# Shaping a nanobody against a Knr4/Smi1-like protein

The target was a Knr4/Smi1-like domain-containing protein from Chryseobacterium.

Target sequence: MDIPKDLAEFLYWVKERTEKIWSIEDDNYPKGFYGAKWQPLSEEQIVQIEQKYAVSFTPEHKEFLKILHATDKKEIVEYEDEGELVTEECIFFYNWLEHEKEIREVMKEPYEWMFSDIESVNKVWLRSWGIKPKSLEKRREIFNRWFSYVPALLPLAGTRFIVSNNHLRWRPVLSVRGSDIVIMGWDFRAYLLEEIRDHLDIYVSVFDEEYQMFYP

Starting nanobody, numbered sequentially along the chain: QVQLVESVGGLVQPGDSLRLSCAASGPFRRIGSYAWFRQVPGKEREFVSHIGVGGSKYYADSVEGRFTISRDSAKRTVYLQMNTLAPEDTAAYYCAARPFLAFSTTPGNEFDSWGQGTLVTVSS

The two are predicted to dock like this:
């Protein structure tokens, strides 16, 4: 299979392939995605969102928003809990027009969860922060100074974030759960190939060799 | 957990055809994709074929053009049509299945259900 390497061509390939797969009604297909469509944003909508949230999207993130963005349907997850079937609706990719509460909550999580790891059962303290002070106020001051150098992280899905700094050569997709940070993809193309591979109806052995994954 | 049962294999001559089937049973679990693997004693289990929820089919180079994977979703059954069999195709064949994953939790394709295996022998 010849998967496009150019990001825009790749994103259109993702759109066509996923929407084709989602048009198939099959008992084994994930509940909730039948007939789903991507809901791309206009350039004007992207500018309005940047102003509303006081954020700046990277070029690759803007291409994702313009071609894909979010779906008009949620994933329905099914599992067994104590012999009962449980069904839950899960947001797929965050919709910047419809999921404001969820986006604002998840945007706070890198700061809040990391600081919680410092102050709670995980008791995280980086070597570069020096000797851990006894005062909560001093610990927060050190953390805040360090955190001020962390590039902005913008949410894609779940706990997945893209590094939002155009001046960085390397802008991977990360999973951020407090101090537990995992690289989900070397770049955005690699991320999507792995993250949504079943929606793309592909098998890993056909992936481009430039595709990279890190395990926690 | 889904239970997978392969059809009986067999002893065949070079150039013969054989069709394997694998039926899934068990509670509530949706099956997203099926695969066939094979193992020659003393060697690592190797990939043979895969079929995804959208019907895309993938084959190992050694079997492409000779083997065909297919499925019947209503019967929860996957098939492997093996044509032009050769002695090097002698192995225990295993079917495997996994649910559809909206987001991957690990890289690669991992299968959580496996059949017991069925022996296919192609005489030398």
């Amino acid at each position: 299979m010849d998967i496009p390497k150019d990001l825009a061509e790749f994103l259109y390939w993702v759109k066509e392939r996923t929407e084709k797969i989602w048009s198939i009604e099959d008992d084994n297909y994930p509940k909730g995605f039948y007939g789903a469509k991507w809901q791309p944003l206009s350039e004007e909508q992207i500018v309005q969102i940047e102003q509303k949230y006081a954020v700046s999207f990277t070029p690759e993130h803007k291409e994702f928003l313009k071609i894909l963005h979010a779906t008009d349907k949620k994933e329905i997850v099914e599992y067994e809990d104590e012999g009962e079937l449980v069904t839950e609706e899960c947001i797929f990719f965050y919709n910047w027009l419809e999921h404001e509460k969820e986006i604002r909550e998840v945007m706070k999580e890198p700061y809040e969860w990391m600081f919680s790891d410092i102050e709670s059962v995980n008791k995280v303290w980086l070597r570069s922060w020096g000797i851990k002070p006894k005062s909560l106020e001093k610990r927060r001051e050190i953390f805040n100074r360090w955190f001020s150098y962390v590039p902005a992280l913008l949410p894609l899905a779940g706990t997945r974030f893209i590094v939002s700094n155009n001046h960085l050569r390397w802008r991977p997709v990360l999973s951020v759960r407090g101090s537990d940070i995992v690289i989900m993809g070397w770049d955005f193309r690699a991320y999507l190939l792995e993250e949504i591979r079943d929606h793309l109806d592909i098998y890993v052995s056909v992936f481009d060799e430039e595709y990279q994954m890190f395990y926690p | 957990q889904v239970q997978l049962v392969e059809s009986v294999g067999g002893l065949v001559q070079p150039g013969d055809s054989l069709r394997l089937s694998c039926a899934a049973s068990g509670p509530f679990r949706r099956i997203g994709s099926y695969a066939w693997f094979r193992q020659v004693p003393g060697k690592e289990r190797e990939f043979v074929s895969h079929i995804g929820v959208g019907g895309s089919k993938y084959y190992a180079d050694s079997v492409e053009g000779r083997f065909t994977i297919s499925r019947d979703s209503a019967k929860r059954t996957v098939y492997l049509q093996m044509n032009t069999l050769a002695p090097e195709d002698t192995a225990a064949y295993y079917c495997a299945a996994r649910p559809f994953l909206a987001f991957s939790t690990t890289p690669g394709n991992e299968f959580d259900s496996w059949g017991q295996g069925t022996l296919v022998t192609v005489s030398s």

All structures and outcomes here are computed predictions, with no experimental confirmation.

## CDR3 beside the target's R197 and D198

The first design carried L101R in the binder's CDR3, where the leucine's backbone had formed a hydrogen bond with target D198. The substitution was predicted to make a better binder than the starting nanobody, and this design became the incumbent. R101 kept the backbone bond, while in the binder's framework S73 switched from target D26 to N28 and R71 lost its salt bridge to D26. A positive charge may suit this generally acidic surface, but R101 sat near the target's positive R197, and the contacts did not explain the gain.

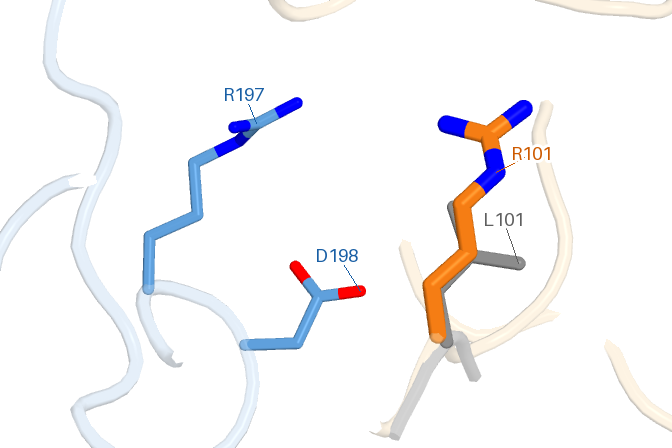
L101R beside target R197 and D198, with the old side chain in gray, the new one in orange and target residues in blue. These views use one predicted model apiece and draw its polar contacts as dashes; the text counts only contacts that most of the models share.

G108R replaced a CDR3 glycine whose backbone bonded to target R197. The change decreased predicted affinity, and the incumbent stayed. R108 formed a salt bridge with target E194 and lay against V204, but the neighboring binder residue N109 lost its hydrogen bond to target R197. In this setting, fitting in the arginine may have cost more than the new charge pair returned.

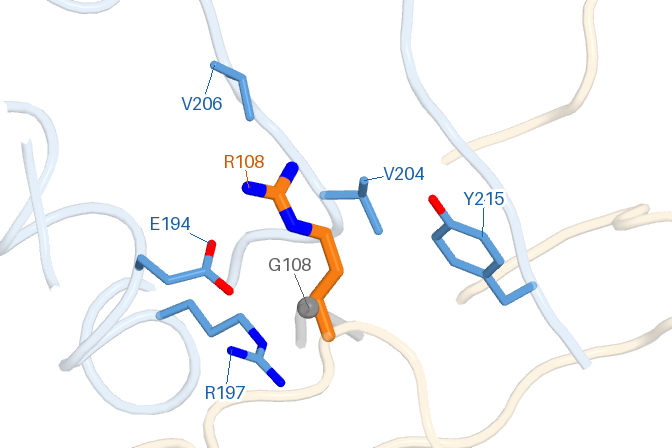
G108R with target E194, R197 and V204.

## CDR2 and CDR3 against the target's N28–P30 loop

V53A shortened a CDR2 side chain that rested on target N28 and Y29, at a position whose backbone bonded to D201. The binder's modelled hold on the target was about unchanged, so valine was retained. Alanine still reached both loop residues, kept the D201 bond and added a backbone bond to N28, which may have offset its smaller nonpolar surface.

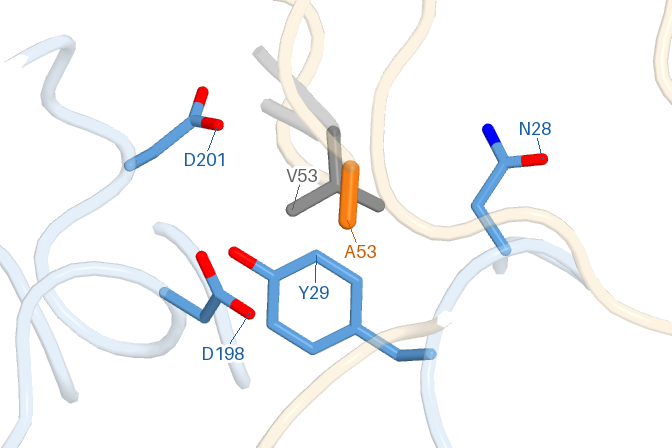
V53A with target N28, Y29 and D201.

F100L exchanged a CDR3 ring that lay against target P30, D198 and H199 for a branched side chain. Compared with the incumbent, this design showed a loss of predicted affinity and was dropped. Leucine touched target Y29 and P30 but no longer D198 or H199. The broad phenyl ring probably spanned the gap between the target's loop and helix more effectively.

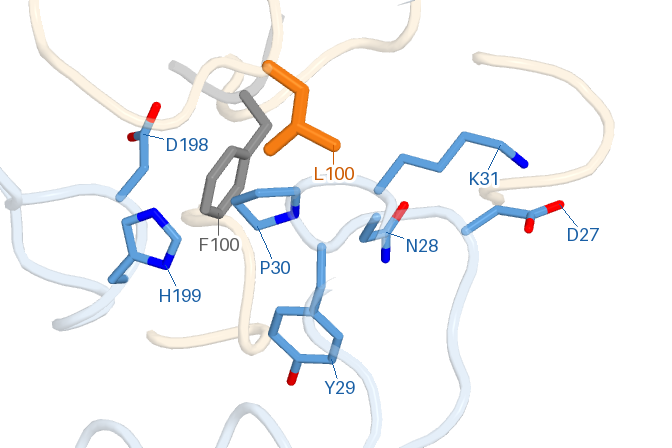
F100L with target Y29, P30, D198 and H199.

## The middle of CDR3 and the CDR1 edge

F103N altered a CDR3 residue nestled among target F92, F93, A157, E195 and I196. It greatly weakened predicted affinity and was not kept. The binder could not be placed reliably on the target, so there were no new contacts to inspect. A small polar amide was presumably a poor substitute for a ring in this largely hydrophobic pocket.

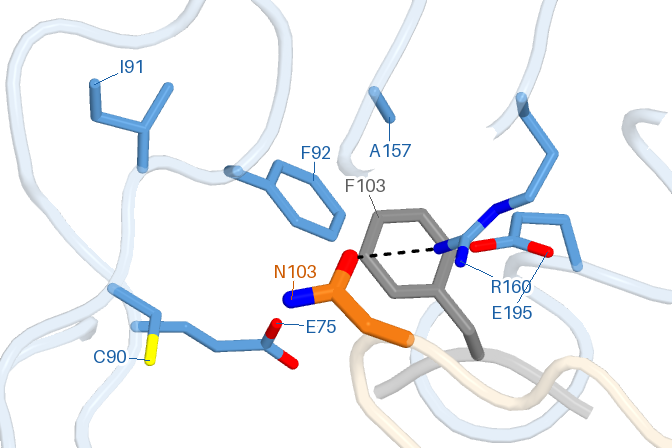
F103N with target F92, A157 and E195.

I31Y put an aromatic residue into CDR1, where isoleucine only grazed target N28. As a binder, this design was predicted to be far inferior to the incumbent, which remained. Tyrosine also made little contact with N28, but the whole binder shifted. Its R101 gained salt bridges to target E75 and E195, while its F103 lost contact with target F92 and F93. The damage was probably indirect, with the new charge pairs failing to compensate for lost aromatic packing.

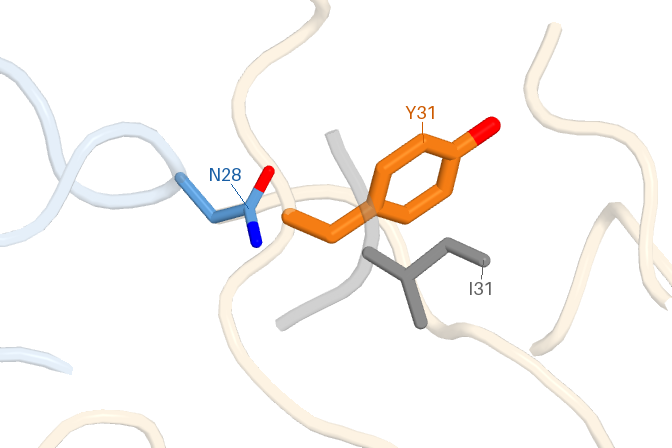
I31Y next to target N28.

F103S placed serine where the binder's ring had met target F92, F93, A157, E195 and I196. The change sharply decreased computed affinity and was discarded. No dependable binding arrangement emerged. Like asparagine, serine was probably too small and polar to fill the pocket.

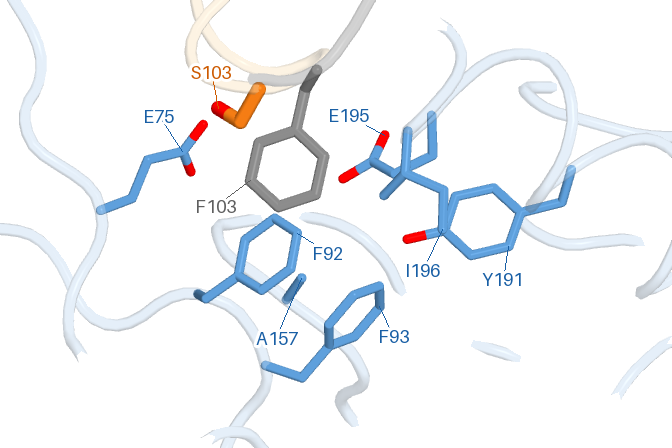
F103S with target F92, F93, A157, E195 and I196.

S33W+G52T+S104E+T106V spanned all three binder CDRs. S33 and G52 had lightly brushed target D198 and D201, respectively, and T106 had no lasting partner. S104 had rested against target E195, sharing a backbone-to-backbone hydrogen bond with it, and also bonded to R197. This variant's predicted hold was much weaker, and none of its substitutions was kept. Its position on the target was uncertain. Added bulk at 33 or 52 could have been responsible, as could a glutamate near target E194 and E195, but the effects could not be separated.

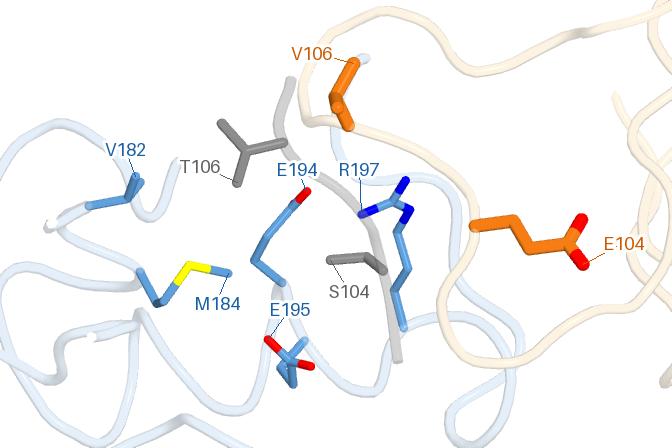
S104E+T106V laid onto the earlier design's pose, with target E194, E195 and R197.

F103H offered a different ring to the pocket of target F92, F93, A157, E195 and I196. Against the incumbent, it showed a loss of predicted affinity, so phenylalanine stayed. Histidine touched target F92 and E195 and hydrogen-bonded to both, but gave up F93, A157 and I196. The penalty was milder than with asparagine or serine, suggesting that a flat ring preserved part of the fit, although hydrogen bonds could not replace hydrophobic contact.

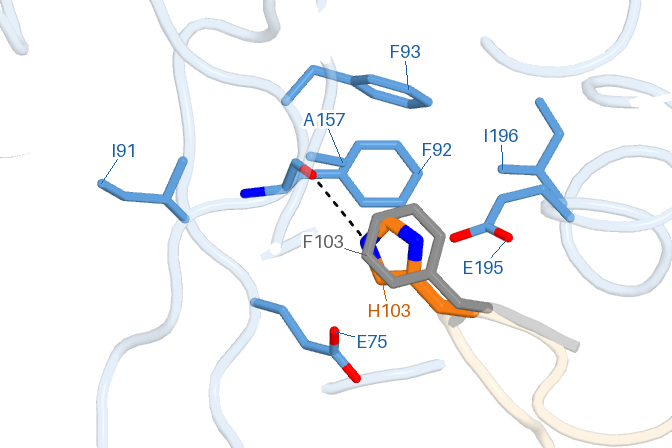
F103H with target F92, F93, E195 and I196.

## CDR2 and its neighboring loops

V53I added one carbon to the binder's valine, which touched target N28 and Y29 and bonded through its backbone to D201. This improved predicted affinity, and the incumbent now carried V53I+L101R. Isoleucine kept the same partners. Elsewhere, binder R30 gained a salt bridge to target E78, though it also neared the positive K31, and binder S73 returned from target N28 to D26. The slightly larger branched side chain may have seated the binder more snugly along this loop.

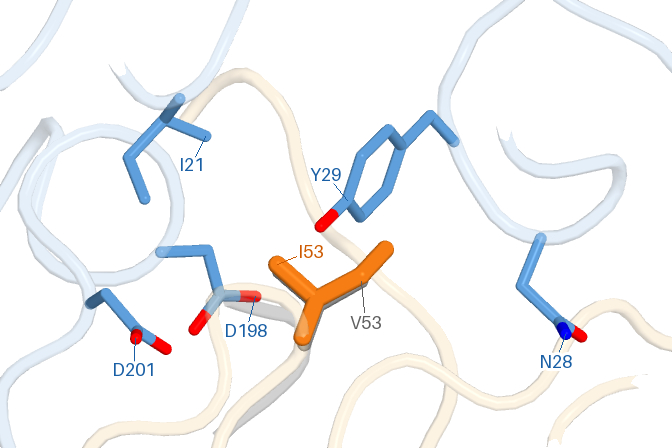
V53I with target N28, Y29 and D201.

G54D+Y58R+F103P+T106S changed CDR2 and CDR3 together. The backbone of binder G54 had bonded to target D201, and binder Y58 had leaned on target I202 and Y203. In CDR3, F103 had filled its pocket and T106 had skimmed target E194 and R197. The combination was predicted to bind far worse than the incumbent and was set aside. It gave no trustworthy model of the complex. Losing the F103 ring was a plausible cause given the single substitutions there, but an aspartate near target D201 or the other changes could also have contributed.

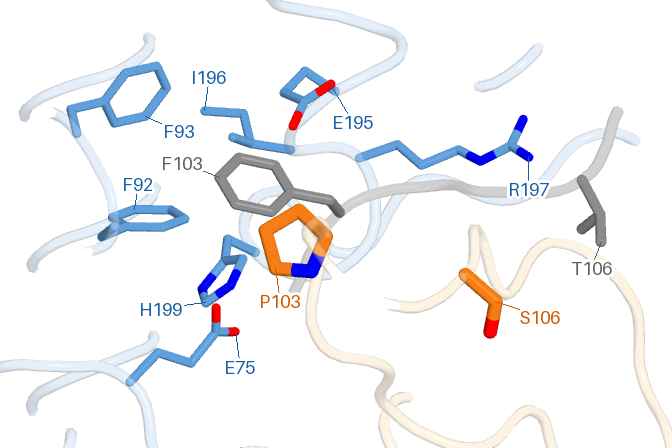
F103P+T106S with target F92, F93, E195 and R197.

F28I+R29V+T105S+G108R changed CDR1 and CDR3. Binder F28, R29 and T105 had no consistent contact with the target, while the G108 backbone bonded to target E194 and R197. Together, the substitutions increased predicted affinity, and all four joined the incumbent. I28 and V29 only brushed target L85 and N28, respectively, and S105 found no steady partner. R108 formed a salt bridge with target D208, instead of the E194 it had reached earlier. That pairing may have helped, but G108R alone had been unfavorable in a previous background, so the gain could be assigned only to the group.

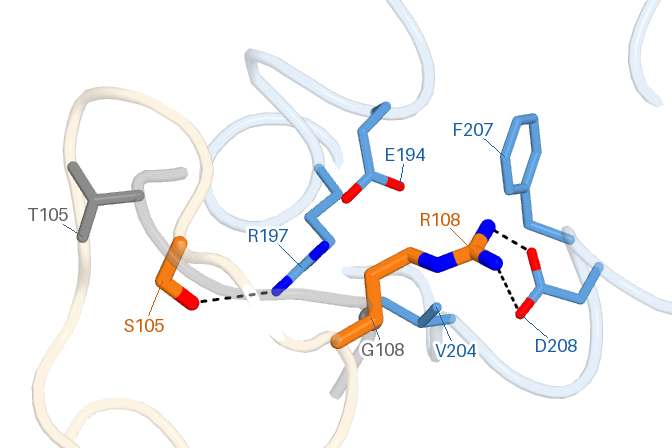
T105S+G108R with target E194, R197 and D208.

## Along the target's E194–D201 stretch

S104H enlarged a CDR3 residue whose backbone was hydrogen-bonded to that of target E195. The variant's modelled hold was much weaker, and serine was retained. Histidine lay against target R197 and bonded to it, but the E195 backbone bond disappeared. Binder A102 also lost its contact with target F33 and its backbone bond to H199. A bulky residue here probably pushed this part of CDR3 out of alignment.

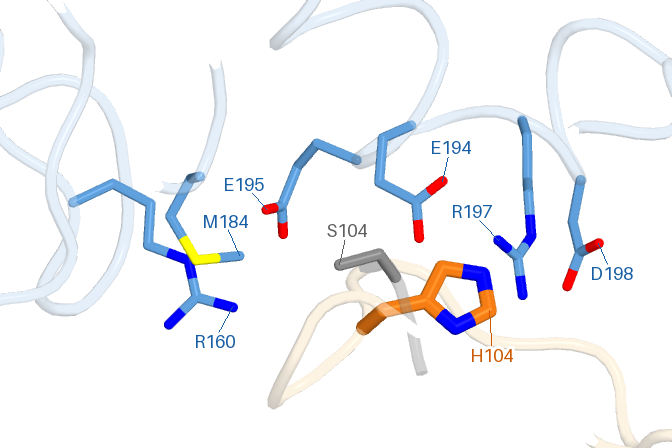
S104H with target E194, E195 and R197.

I53M introduced a longer, unbranched side chain where the binder's isoleucine met target N28 and Y29 and made a backbone bond to D201. Relative to the incumbent, it showed a large loss of predicted affinity and was rejected. Methionine kept the D201 bond but left the loop for target I21. Backbone bonds from binder I31 to target N28 and from binder R101 to target D198 also vanished. Alanine, valine and isoleucine had all stayed against N28 and Y29, suggesting that this contact mattered more than hydrophobicity alone.

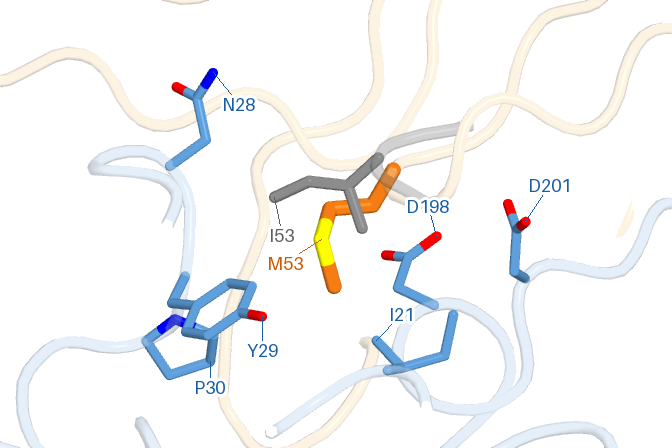
I53M with target I21, N28, Y29 and D201.

F100H swapped the CDR3 ring lying between target P30, D198 and H199 for an imidazole. It greatly weakened predicted affinity, leaving the incumbent in place. With no reliable placement of the binder, the reason could only be inferred. Histidine fared worse than leucine had, so nonpolar character probably mattered more here than simply having a ring.

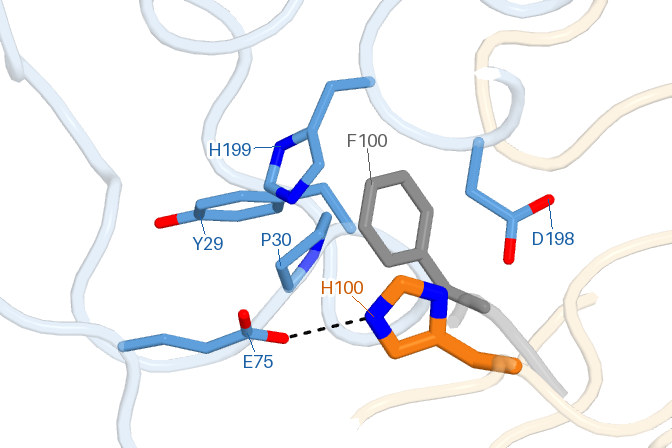
F100H with target P30, D198 and H199.

## The whole interface

The best design carried F28I+R29V+V53I+L101R+T105S+G108R. It was predicted to bind far better than the starting nanobody, with moderate confidence in its modelled interface.

Final sequence: QVQLVESVGGLVQPGDSLRLSCAASGPIVRIGSYAWFRQVPGKEREFVSHIGIGGSKYYADSVEGRFTISRDSAKRTVYLQMNTLAPEDTAAYYCAARPFRAFSSTPRNEFDSWGQGTLVTVSS

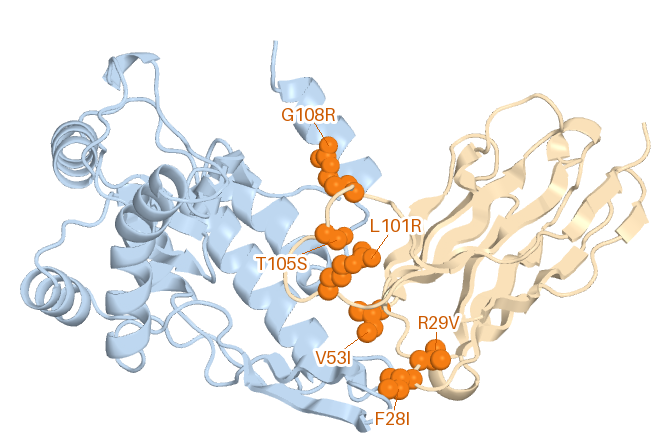
The final complex, with the target in pale blue, the binder in pale orange and side chains that differ from the start as orange spheres.

The predictions favored a binder anchored by two CDR3 phenylalanines: F100 against target P30, D198 and H199, and F103 against target F92, A157 and E195. Around them, the backbones of binder R101, A102 and S104 bonded to target D198, H199 and E195, respectively. Arginine was preferred to leucine at 101, and a small serine suited 104.

In CDR2, the predictions favored a compact nonpolar residue at 53 against target N28 and Y29, with isoleucine the best of those tried. Binder residues 53 to 56 held target D201 through backbone bonds, and binder F47, H50 and Y58 surrounded target Y203, though most of these positions were never varied alone. Binder R30 and R108 paired with target E78 and D208, but R108 was favored only in combination.

The changes to avoid, by these predictions, were smaller or more polar residues at binder positions 100 and 103, added bulk at 31 or 104, and a long, flexible side chain at 53. New salt bridges and hydrogen bonds did not make up for disturbing the central packing and backbone contacts.